Researcher: How does an antibody hold a surface where lysines and acidic residues crowd together beside a hydrophobic patch? The target is a glutaredoxin domain-containing protein from an unclassified Prasinovirus.

Its sequence: MSRPKIKIYQININMLPFIILGAINTYIFLNTGKTTPKGTWTVYGTTWCGWTTKQLEYLKKKGFDHKFVDCEKGKCDGIDAFPVLESPNGERITGYKEI

The starting antibody Fv: VH: EVQLVESGGGLVQPGGSLRLSCAASGFTVSSFAMNWVRQAPGKGLEWVGEILSKALKGTTHYAESVKGRFTISRDDSKNSLYLQMNSLKTEDTAVYYCARLSVPGYESDNEDDYKAPWGQGTTVTVSS VL: DIVMTQTPLSLSVTPGQPASISCKSSQSVRFLKEIDYLNWVLQKPGQSPQRLIYEASNRDSGVPDRFSGSGSGTDFTLKISRVEAEDVGVYYCMQDYRGITFGQGTKLEIK

Here is the predicted structure of the unmutated complex.
Amino acid sequence: MSRPKIKIYQININMLPFIILGAINTYIFLNTGKTTPKGTWTVYGTTWCGWTTKQLEYLKKKGFDHKFVDCEKGKCDGIDAFPVLESPNGERITGYKEI
Amino acid sequence: EVQLVESGGGLVQPGGSLRLSCAASGFTVSSFAMNWVRQAPGKGLEWVGEILSKALKGTTHYAESVKGRFTISRDDSKNSLYLQMNSLKTEDTAVYYCARLSVPGYESDNEDDYKAPWGQGTTVTVSS
Amino acid sequence: DIVMTQTPLSLSVTPGQPASISCKSSQSVRFLKEIDYLNWVLQKPGQSPQRLIYEASNRDSGVPDRFSGSGSGTDFTLKISRVEAEDVGVYYCMQDYRGITFGQGTKLEIK
């Protein structure tokens, strides 16, 4: 049996709205995961680090819920540079980052 | 259970040296800032110095009264903290405590991370 | 160094009555609007010190709710709503913002 041939003018014009809606829905689903996560952000750093201070001030200015972990006082295992920004989903970014 | 136990105190002459030990159990000392605090007879608490966590490269800081004479170190394999005291003076006579003084600053499932343990203390007497 | 000044240095209280201890720092111990680095520590007679309050107002686990901490920046207060016999000892405020320093202590006694 030979390969099926696509007849271009056999595409039913009544199917175009459904094809367009399907593409729009796929685009929306693919881009939904690219928005900023909801919830509390965490900043790991020290009070003497200017970039840690800048990260905290940025989050406050933009209205992001956040908390600060002072690595001089608390537990910061595996962190070797400051700041570290942790998303509500647990993803970590080393260095100052605008989200 | 989170616990600290000091040892190595004793009687020493002025100008002498002494090494105090602090054995920790129930937590990893290298994950936290650790401190030595002393209390002279009938006096208040006086901070001696700290060693920061491994994340902060084990950086040490000292009270001005002991700087240059005392050295704090940590042995991660023994989960232990040390205070090397050199050039001892009569005013160094005190009970010496090791302690975890600060909280982690983050949410932890382990309630022991929020504790602030102090050891029972070890007595150092510097007298001729 | 940040100097911590406590008042009063001695306090004699009838059981069941309230007590209040003030602690003032020579410099702010508050980082931005995030943390007040102020702690309260109790040393009962013959015992090692124990922390009661961290970050100005948070009680440690097992500390009775008759203990409360308040204040921010440079001015802090520890209150005991109803003093009990087991509350006797010396109370210290301690800052951990820049280095670590203790107040002089406040001796609490039952009269």
């Amino acid at each position: 049996m030979s390969r099926p041939k696509i007849k271009i003018y056999q595409i039913n014009i009544n199917m175009l709205p459904f094809i367009i809606l399907g593409a729009i829905n796929t685009y929306i689903f693919l881009n939904t995961g690219k928005t900023t996560p909801k919830g509390t952000w965490t900043v790991y750093g020290t009070t003497w680090c200017g970039w840690t201070t800048k990260q905290l001030e940025y989050l406050k200015k933009k209205g992001f819920d956040h908390k600060f972990v002072d690595c001089e006082k608390g537990k910061c295992d595996g962190i070797d540079a400051f700041p570290v920004l942790e998303s509500p989903n647990g993803e970590r970014i080393t260095g100052y980052k605008e989200i | 259970e989170v616990q600290l136990v000091e040892s190595g105190g004793g009687l020493v002459q002025p100008g002498g040296s002494l090494r105090l030990s602090c054995a920790a159990s129930g937590f990893t000392v290298s994950s936290f800032a650790m401190n030595w605090v002393r209390q002279a007879p009938g006096k208040g608490l006086e901070w001696v110095g700290e060693i920061l966590s491994k994340a902060l490269k084990g950086t040490t800081h000292y009270a001005e009264s002991v700087k240059g004479r005392f050295t704090i170190s940590r042995d991660d394999s023994k989960n232990s903290l040390y205070l090397q005291m050199n050039s001892l003076k009569t005013e160094d006579t005190a009970v010496y405590y090791c302690a975890r003084l600060s909280v982690p600053g983050y949410e932890s499932d382990n309630e022991d991370d929020y504790k602030a343990p102090w050891g029972q203390g070890t007595t150092v007497t510097v007298s001729s | 160094d940040i100097v911590m000044t406590q008042t009063p240095l001695s306090l004699s209280v009838t059981p069941g009555q309230p007590a209040s201890i003030s602690c003032k720092s020579s410099q702010s111990v508050r980082f931005l609007k995030e943390i007040d680095y102020l702690n309260w520590v109790l040393q009962k007679p013959g015992q090692s010190p124990q922390r009661l309050i961290y970050e100005a107002s948070n009680r440690d686990s097992g500390v009775p709710d008759r203990f409360s901490g308040s204040g921010s920046g440079t001015d802090f207060t520890l209150k005991i709503s109803r003093v009990e016999a087991e509350d006797v000892g010396v109370y210290y405020c301690m800052q951990d913002y820049r280095g670590i320093t203790f107040g002089q202590g406040t001796k609490l006694e039952i009269k």

Modeller: The heavy chain, HC, mostly meets the target's charged loop around E72, K73 and K75, while the light chain, LC, reaches the patch around L56 and F68. Binder residues carry HC or LC, and unprefixed residues are the target's. Numbering is sequential along each chain. The complexes are computer models, and every binding outcome is predicted from them rather than measured. Each candidate is compared with the parent, the best design so far.

Researcher: What does HC A33N do? The alanine only grazes E72.

Modeller: It is expected to hurt. The asparagine hydrogen-bonds to the E72 backbone, but HC L52 loses E72 and HC S31 loses K75 and D77. Although contacts form elsewhere, the larger side chain may unsettle its neighbours.

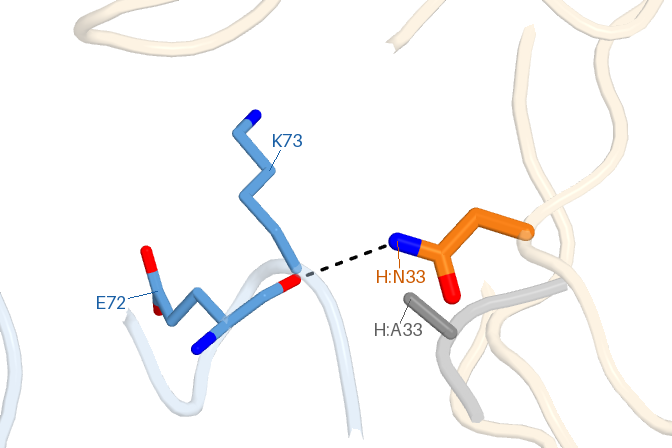
HC A33N near target E72 and K73, with the old side chain gray, the new one orange and target residues blue. Each close-up shows one of several predicted models, with close polar atoms joined by dashes; the text counts only contacts that most of the models share.

Researcher: And LC E34Y? The glutamate lies against L56 and F68 and hydrogen-bonds to H66.

Modeller: This is a better predicted binder and becomes the parent. Tyrosine keeps those contacts, rests against H66 and adds a hydrogen bond to the L56 backbone. An aromatic ring with a polar tip probably suits this largely hydrophobic patch better than a carboxylate.

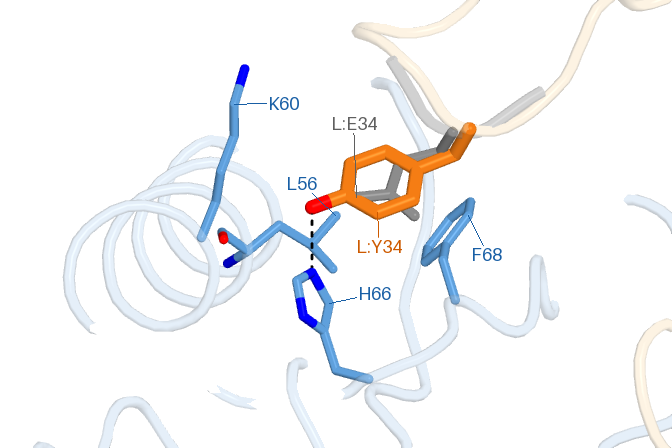
LC E34Y with target L56, K60, H66 and F68.

Researcher: What about HC S53P with HC P104A? The serine brushes C71, and the proline brushes G74 and K75.

Modeller: Together they are expected to enhance affinity, and both carry forward. HC P53 meets E72, HC A104 lightly touches D70 and K73, and HC A33 gains a backbone hydrogen bond with K73. Changing where the binder's loops are rigid may improve their fit, though neither mutation is isolated.

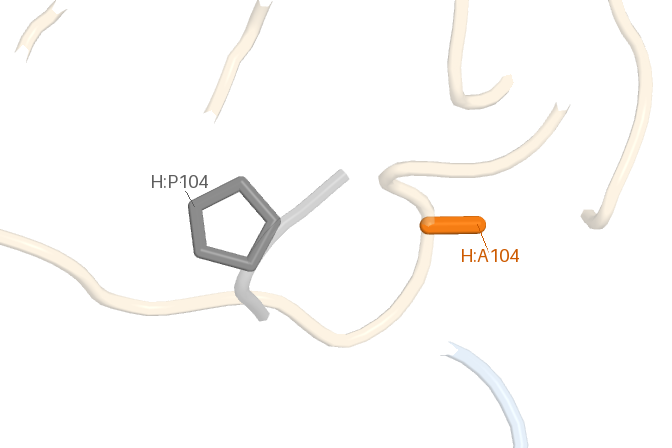
HC P104A, with the old binder laid onto the new pose and no target residue close enough to draw.

Researcher: Take HC T59V with LC R98L. The threonine has no steady contact, and the arginine hydrogen-bonds to T47.

Modeller: Predicted binding is about the same, so the parent stays. Neither new residue holds the target, suggesting that the arginine's bond is dispensable.

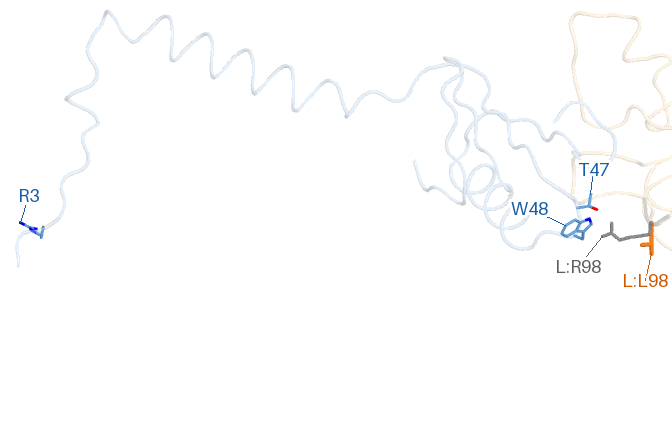
LC R98L with target R3, T47 and W48.

Researcher: HC F32 rests against K75. How does HC F32E fare?

Modeller: It is a far poorer predicted binder. The glutamate finds no steady partner, the pose shifts, and contacts with K60, K67 and G74 go. Lysine has a long hydrocarbon stem, which the ring probably covers in a way that an opposite charge cannot replace.

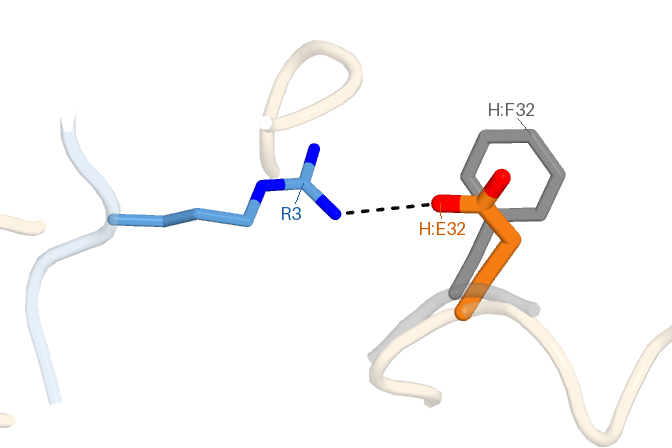
HC F32E with target R3, the old binder laid onto the new pose.

Researcher: Consider HC S31K with LC Y37N. The serine hydrogen-bonds to D77 and, backbone to backbone, to K75. The tyrosine touches T47, D70 and K73, hydrogen-bonding to D70.

Modeller: The pair is expected to reduce affinity greatly. The lysine keeps the backbone bond and forms a salt bridge with D77, while the asparagine offers just a hydrogen bond to K73. Losing the tyrosine's broad contact may outweigh those gains, but either mutation could contribute.

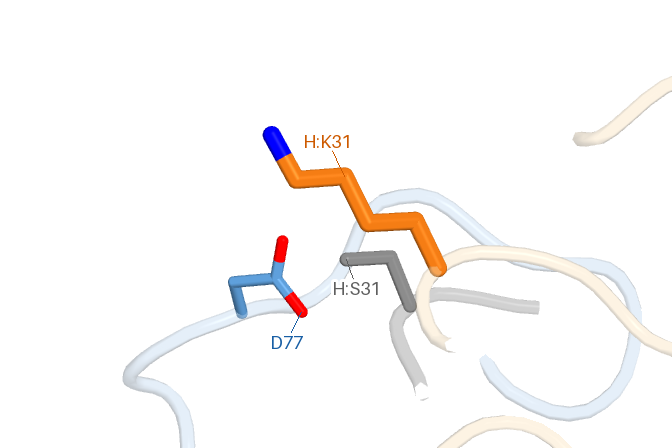
HC S31K with target D77.

Researcher: How about HC K57Y with HC D113Q? The lysine has no stable partner, and the aspartate forms a salt bridge with K75.

Modeller: That is expected to hurt badly. No reliable pose emerges, so the new contacts are unknown. Removing the charge paired with K75 is a plausible cause, though the tyrosine cannot be cleared.

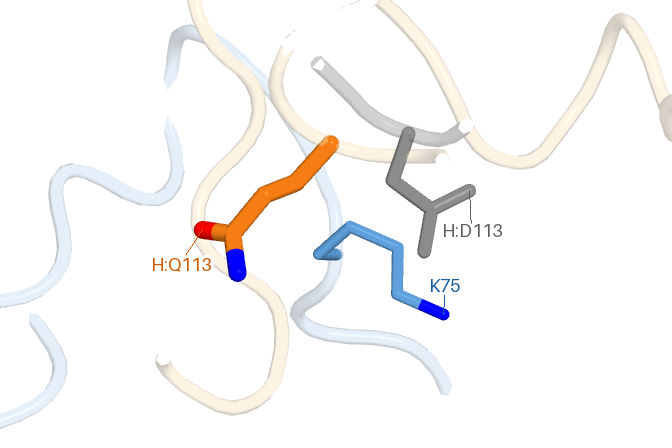
HC D113Q with target K75, the variant laid onto the parent's pose.

Researcher: And HC S31E with LC L32H? The serine bonds to K75 and D77, while the leucine skims T53 and L56.

Modeller: This candidate is a much poorer predicted binder, and its placement is too uncertain to read contacts from. Glutamate might repel D77, and histidine might suit the hydrophobic patch less well.

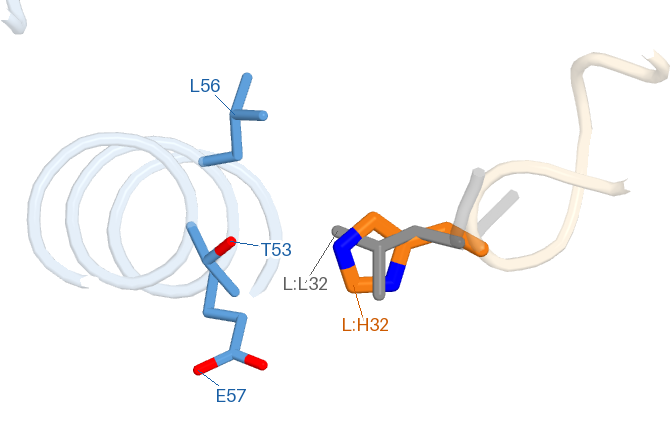
LC L32H with target T53, L56 and E57, the variant laid onto the parent's pose.

Researcher: What of HC E50H with LC F31I? The glutamate has no lasting contact, and the phenylalanine sits against T47, L56 and F68.

Modeller: Expect a large reduction in affinity. The histidine makes no steady contact either, and isoleucine keeps T47 and F68 but loses L56. A shorter, branched side chain may fail to span the patch, although the histidine could matter indirectly.

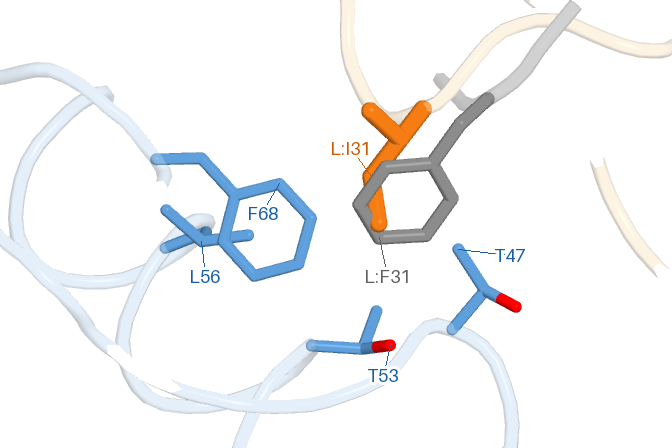
LC F31I with target T47, T53, L56 and F68.

Researcher: Suppose HC L56G comes with HC E107A. The leucine contacts C71, E72 and F82, and the glutamate forms a salt bridge with K67.

Modeller: Predicted affinity hardly changes, and the parent stays. Glycine just brushes C71, and alanine touches K67 without the bridge. Both original side chains seem to contribute less than their contacts suggest.

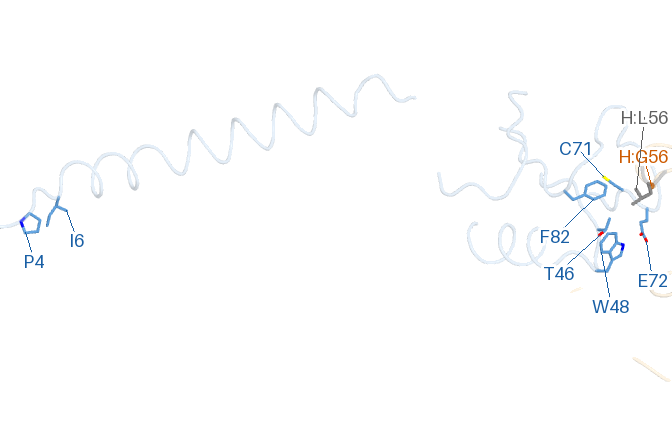
HC L56G with target residues including C71, E72 and F82.

Researcher: What does LC F31N do alone, replacing the ring against T47, L56 and F68?

Modeller: It is expected to hurt severely. Asparagine retains only T47, while LC I35 loses F68 and LC K33 loses K60. A small amide probably cannot cover the hydrophobic surface or support the neighbouring contacts.

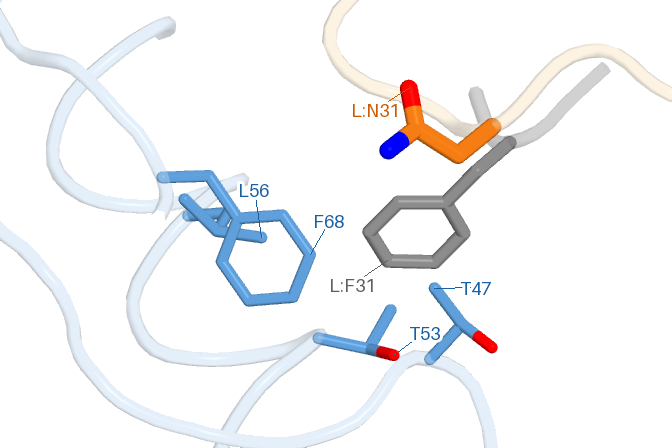
LC F31N with target T47, T53, L56 and F68.

Researcher: And LC F31N together with LC I35L? Like that ring, the isoleucine touches F68.

Modeller: This is a poorer predicted binder than the parent. Asparagine again reaches only T47, but the leucine holds F68. That retained contact may be why the loss is smaller than with LC F31N alone.

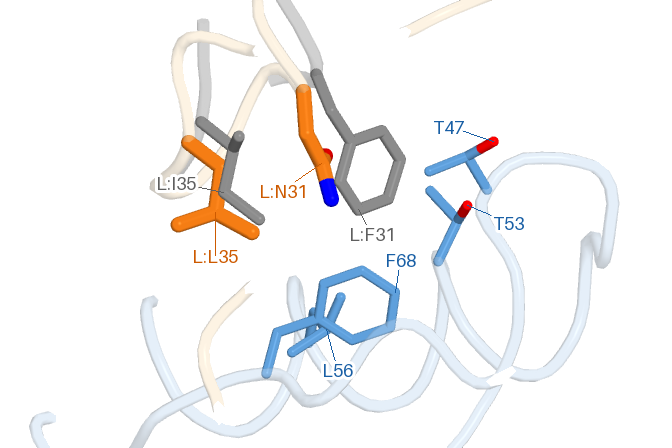
LC F31N and LC I35L with target T47, T53, L56 and F68.

Researcher: How does HC A33L with HC P53S compare? The alanine touches K73 and shares a backbone hydrogen bond with it, and the proline meets E72.

Modeller: It is expected neither to help nor to hurt, so the parent stays. Leucine touches K73 without that bond, and serine grazes C71. The proline may be dispensable, or the leucine may compensate for its removal.

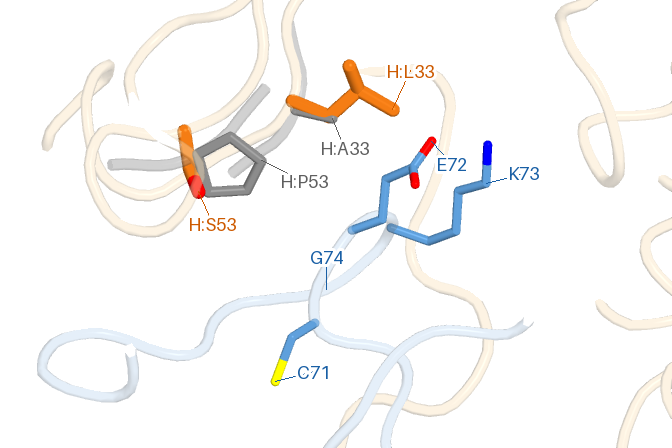
HC A33L and HC P53S with target C71, E72, K73 and G74.

Researcher: Now LC Y37I with LC R98Q. The tyrosine spans T47, D70 and K73, and the arginine bonds to T47.

Modeller: These are expected to reduce affinity sharply. Isoleucine scarcely reaches K73, glutamine has no steady contact, and HC Y106 loses G74 and K75. Since another candidate tolerates losing the arginine, the missing ring and its hydrogen bond to D70 are the likelier cause.

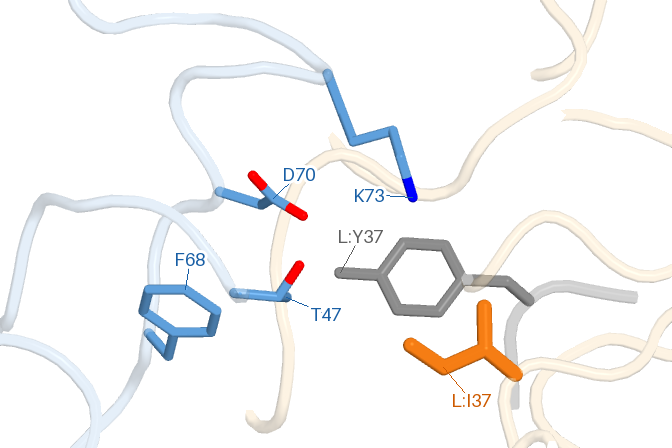
LC Y37I with target T47, F68, D70 and K73.

Researcher: LC D96 makes a backbone hydrogen bond to K73. What happens with LC D96E?

Modeller: It is a comparable predicted binder and is not carried forward. The bond persists, presumably because it depends little on side-chain length, and the charge is unchanged.

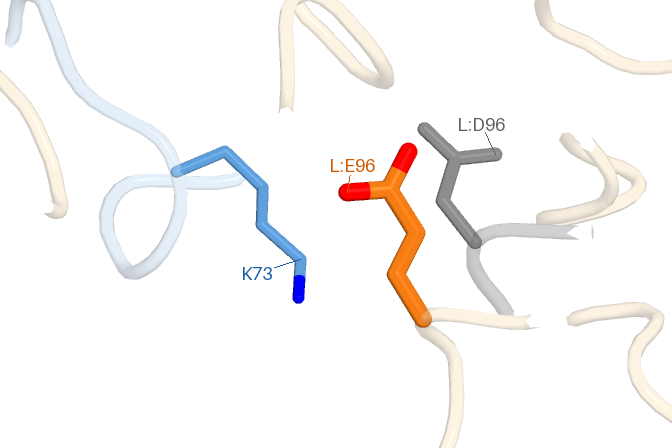
LC D96E with target K73.

Researcher: What about LC Y34R? The tyrosine lies against L56, H66 and F68, hydrogen-bonding to H66.

Modeller: It gives a far poorer predicted binder, with no dependable pose. Arginine probably sacrifices the ring's fit while bringing positive charge near K60.

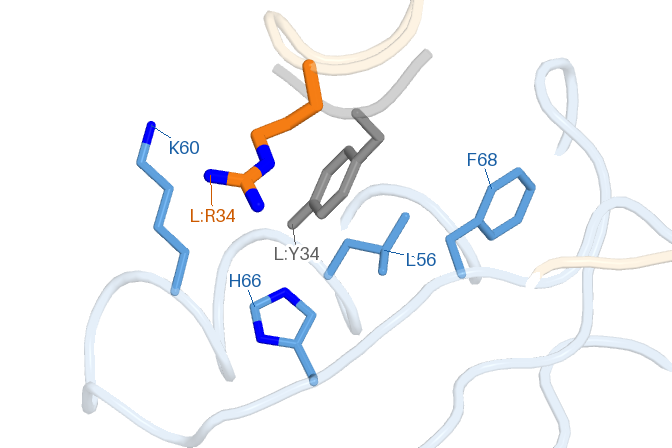
LC Y34R with target L56, K60, H66 and F68, the variant laid onto the parent's pose.

Researcher: Take HC L56A with LC K33E. The leucine contacts C71, E72 and F82, and the lysine lies against K60.

Modeller: The pair is expected to help, and this becomes the parent. Alanine keeps only E72, glutamate forms a salt bridge with K60, and HC K57 gains a hydrogen bond to the D80 backbone. Swapping like charges for opposite ones is a likely reason, but neither mutation appears alone.

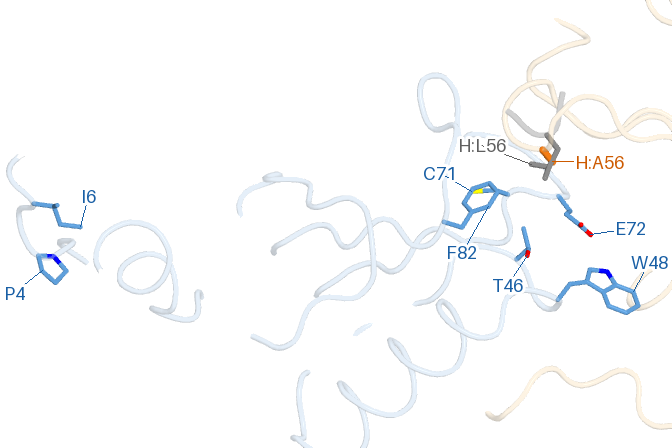
HC L56A with target residues including C71, E72 and F82.

Researcher: And HC S102D with LC Y34N? The serine touches K73, and the tyrosine covers L56, H66 and F68.

Modeller: They are expected to reduce affinity. Aspartate gains a salt bridge with K73, but asparagine only skims H66. The lost aromatic contact probably outweighs the new charge pair, consistent with the other variants at LC position 34.

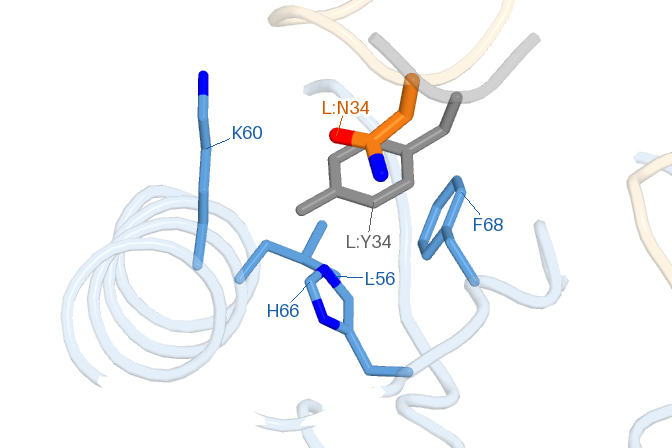
LC Y34N with target L56, K60, H66 and F68.

Researcher: Which design ranks highest overall?

Modeller: The one carrying HC S53P, HC L56A, HC P104A, LC K33E and LC E34Y. It is a far better predicted binder than the start, with a confidently modelled interface.

Its sequence: VH: EVQLVESGGGLVQPGGSLRLSCAASGFTVSSFAMNWVRQAPGKGLEWVGEILPKAAKGTTHYAESVKGRFTISRDDSKNSLYLQMNSLKTEDTAVYYCARLSVAGYESDNEDDYKAPWGQGTTVTVSS VL: DIVMTQTPLSLSVTPGQPASISCKSSQSVRFLEYIDYLNWVLQKPGQSPQRLIYEASNRDSGVPDRFSGSGSGTDFTLKISRVEAEDVGVYYCMQDYRGITFGQGTKLEIK

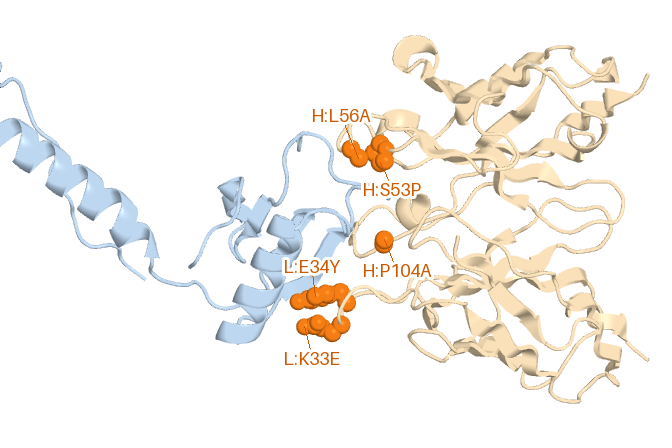
The whole final complex, with the target pale blue, the binder pale orange and side chains that differ from the start as orange spheres.

Researcher: So what does this target want from a binder?

Modeller: The predictions favor aromatic side chains: LC F31 and LC Y34 over the target's L56 and F68, and HC F32 against K75. Single mutations support each of these. Paired mutations also point, less firmly, to LC Y37 across T47, D70 and K73, and to acids at HC D113 and LC E33 facing K75 and K60. Along the charged loop, the favored design uses compact HC P53, HC A56 and HC A104, together with backbone hydrogen bonds.

The predictions disfavor trading those rings for charged or smaller side chains, and placing asparagine at HC position 33. A salt bridge alone is a weak guide: candidates that gain one while losing a ring are poorer predicted binders, and the bridge to K67 appears dispensable. What they favor is keeping the aromatic contacts and matching charges around them.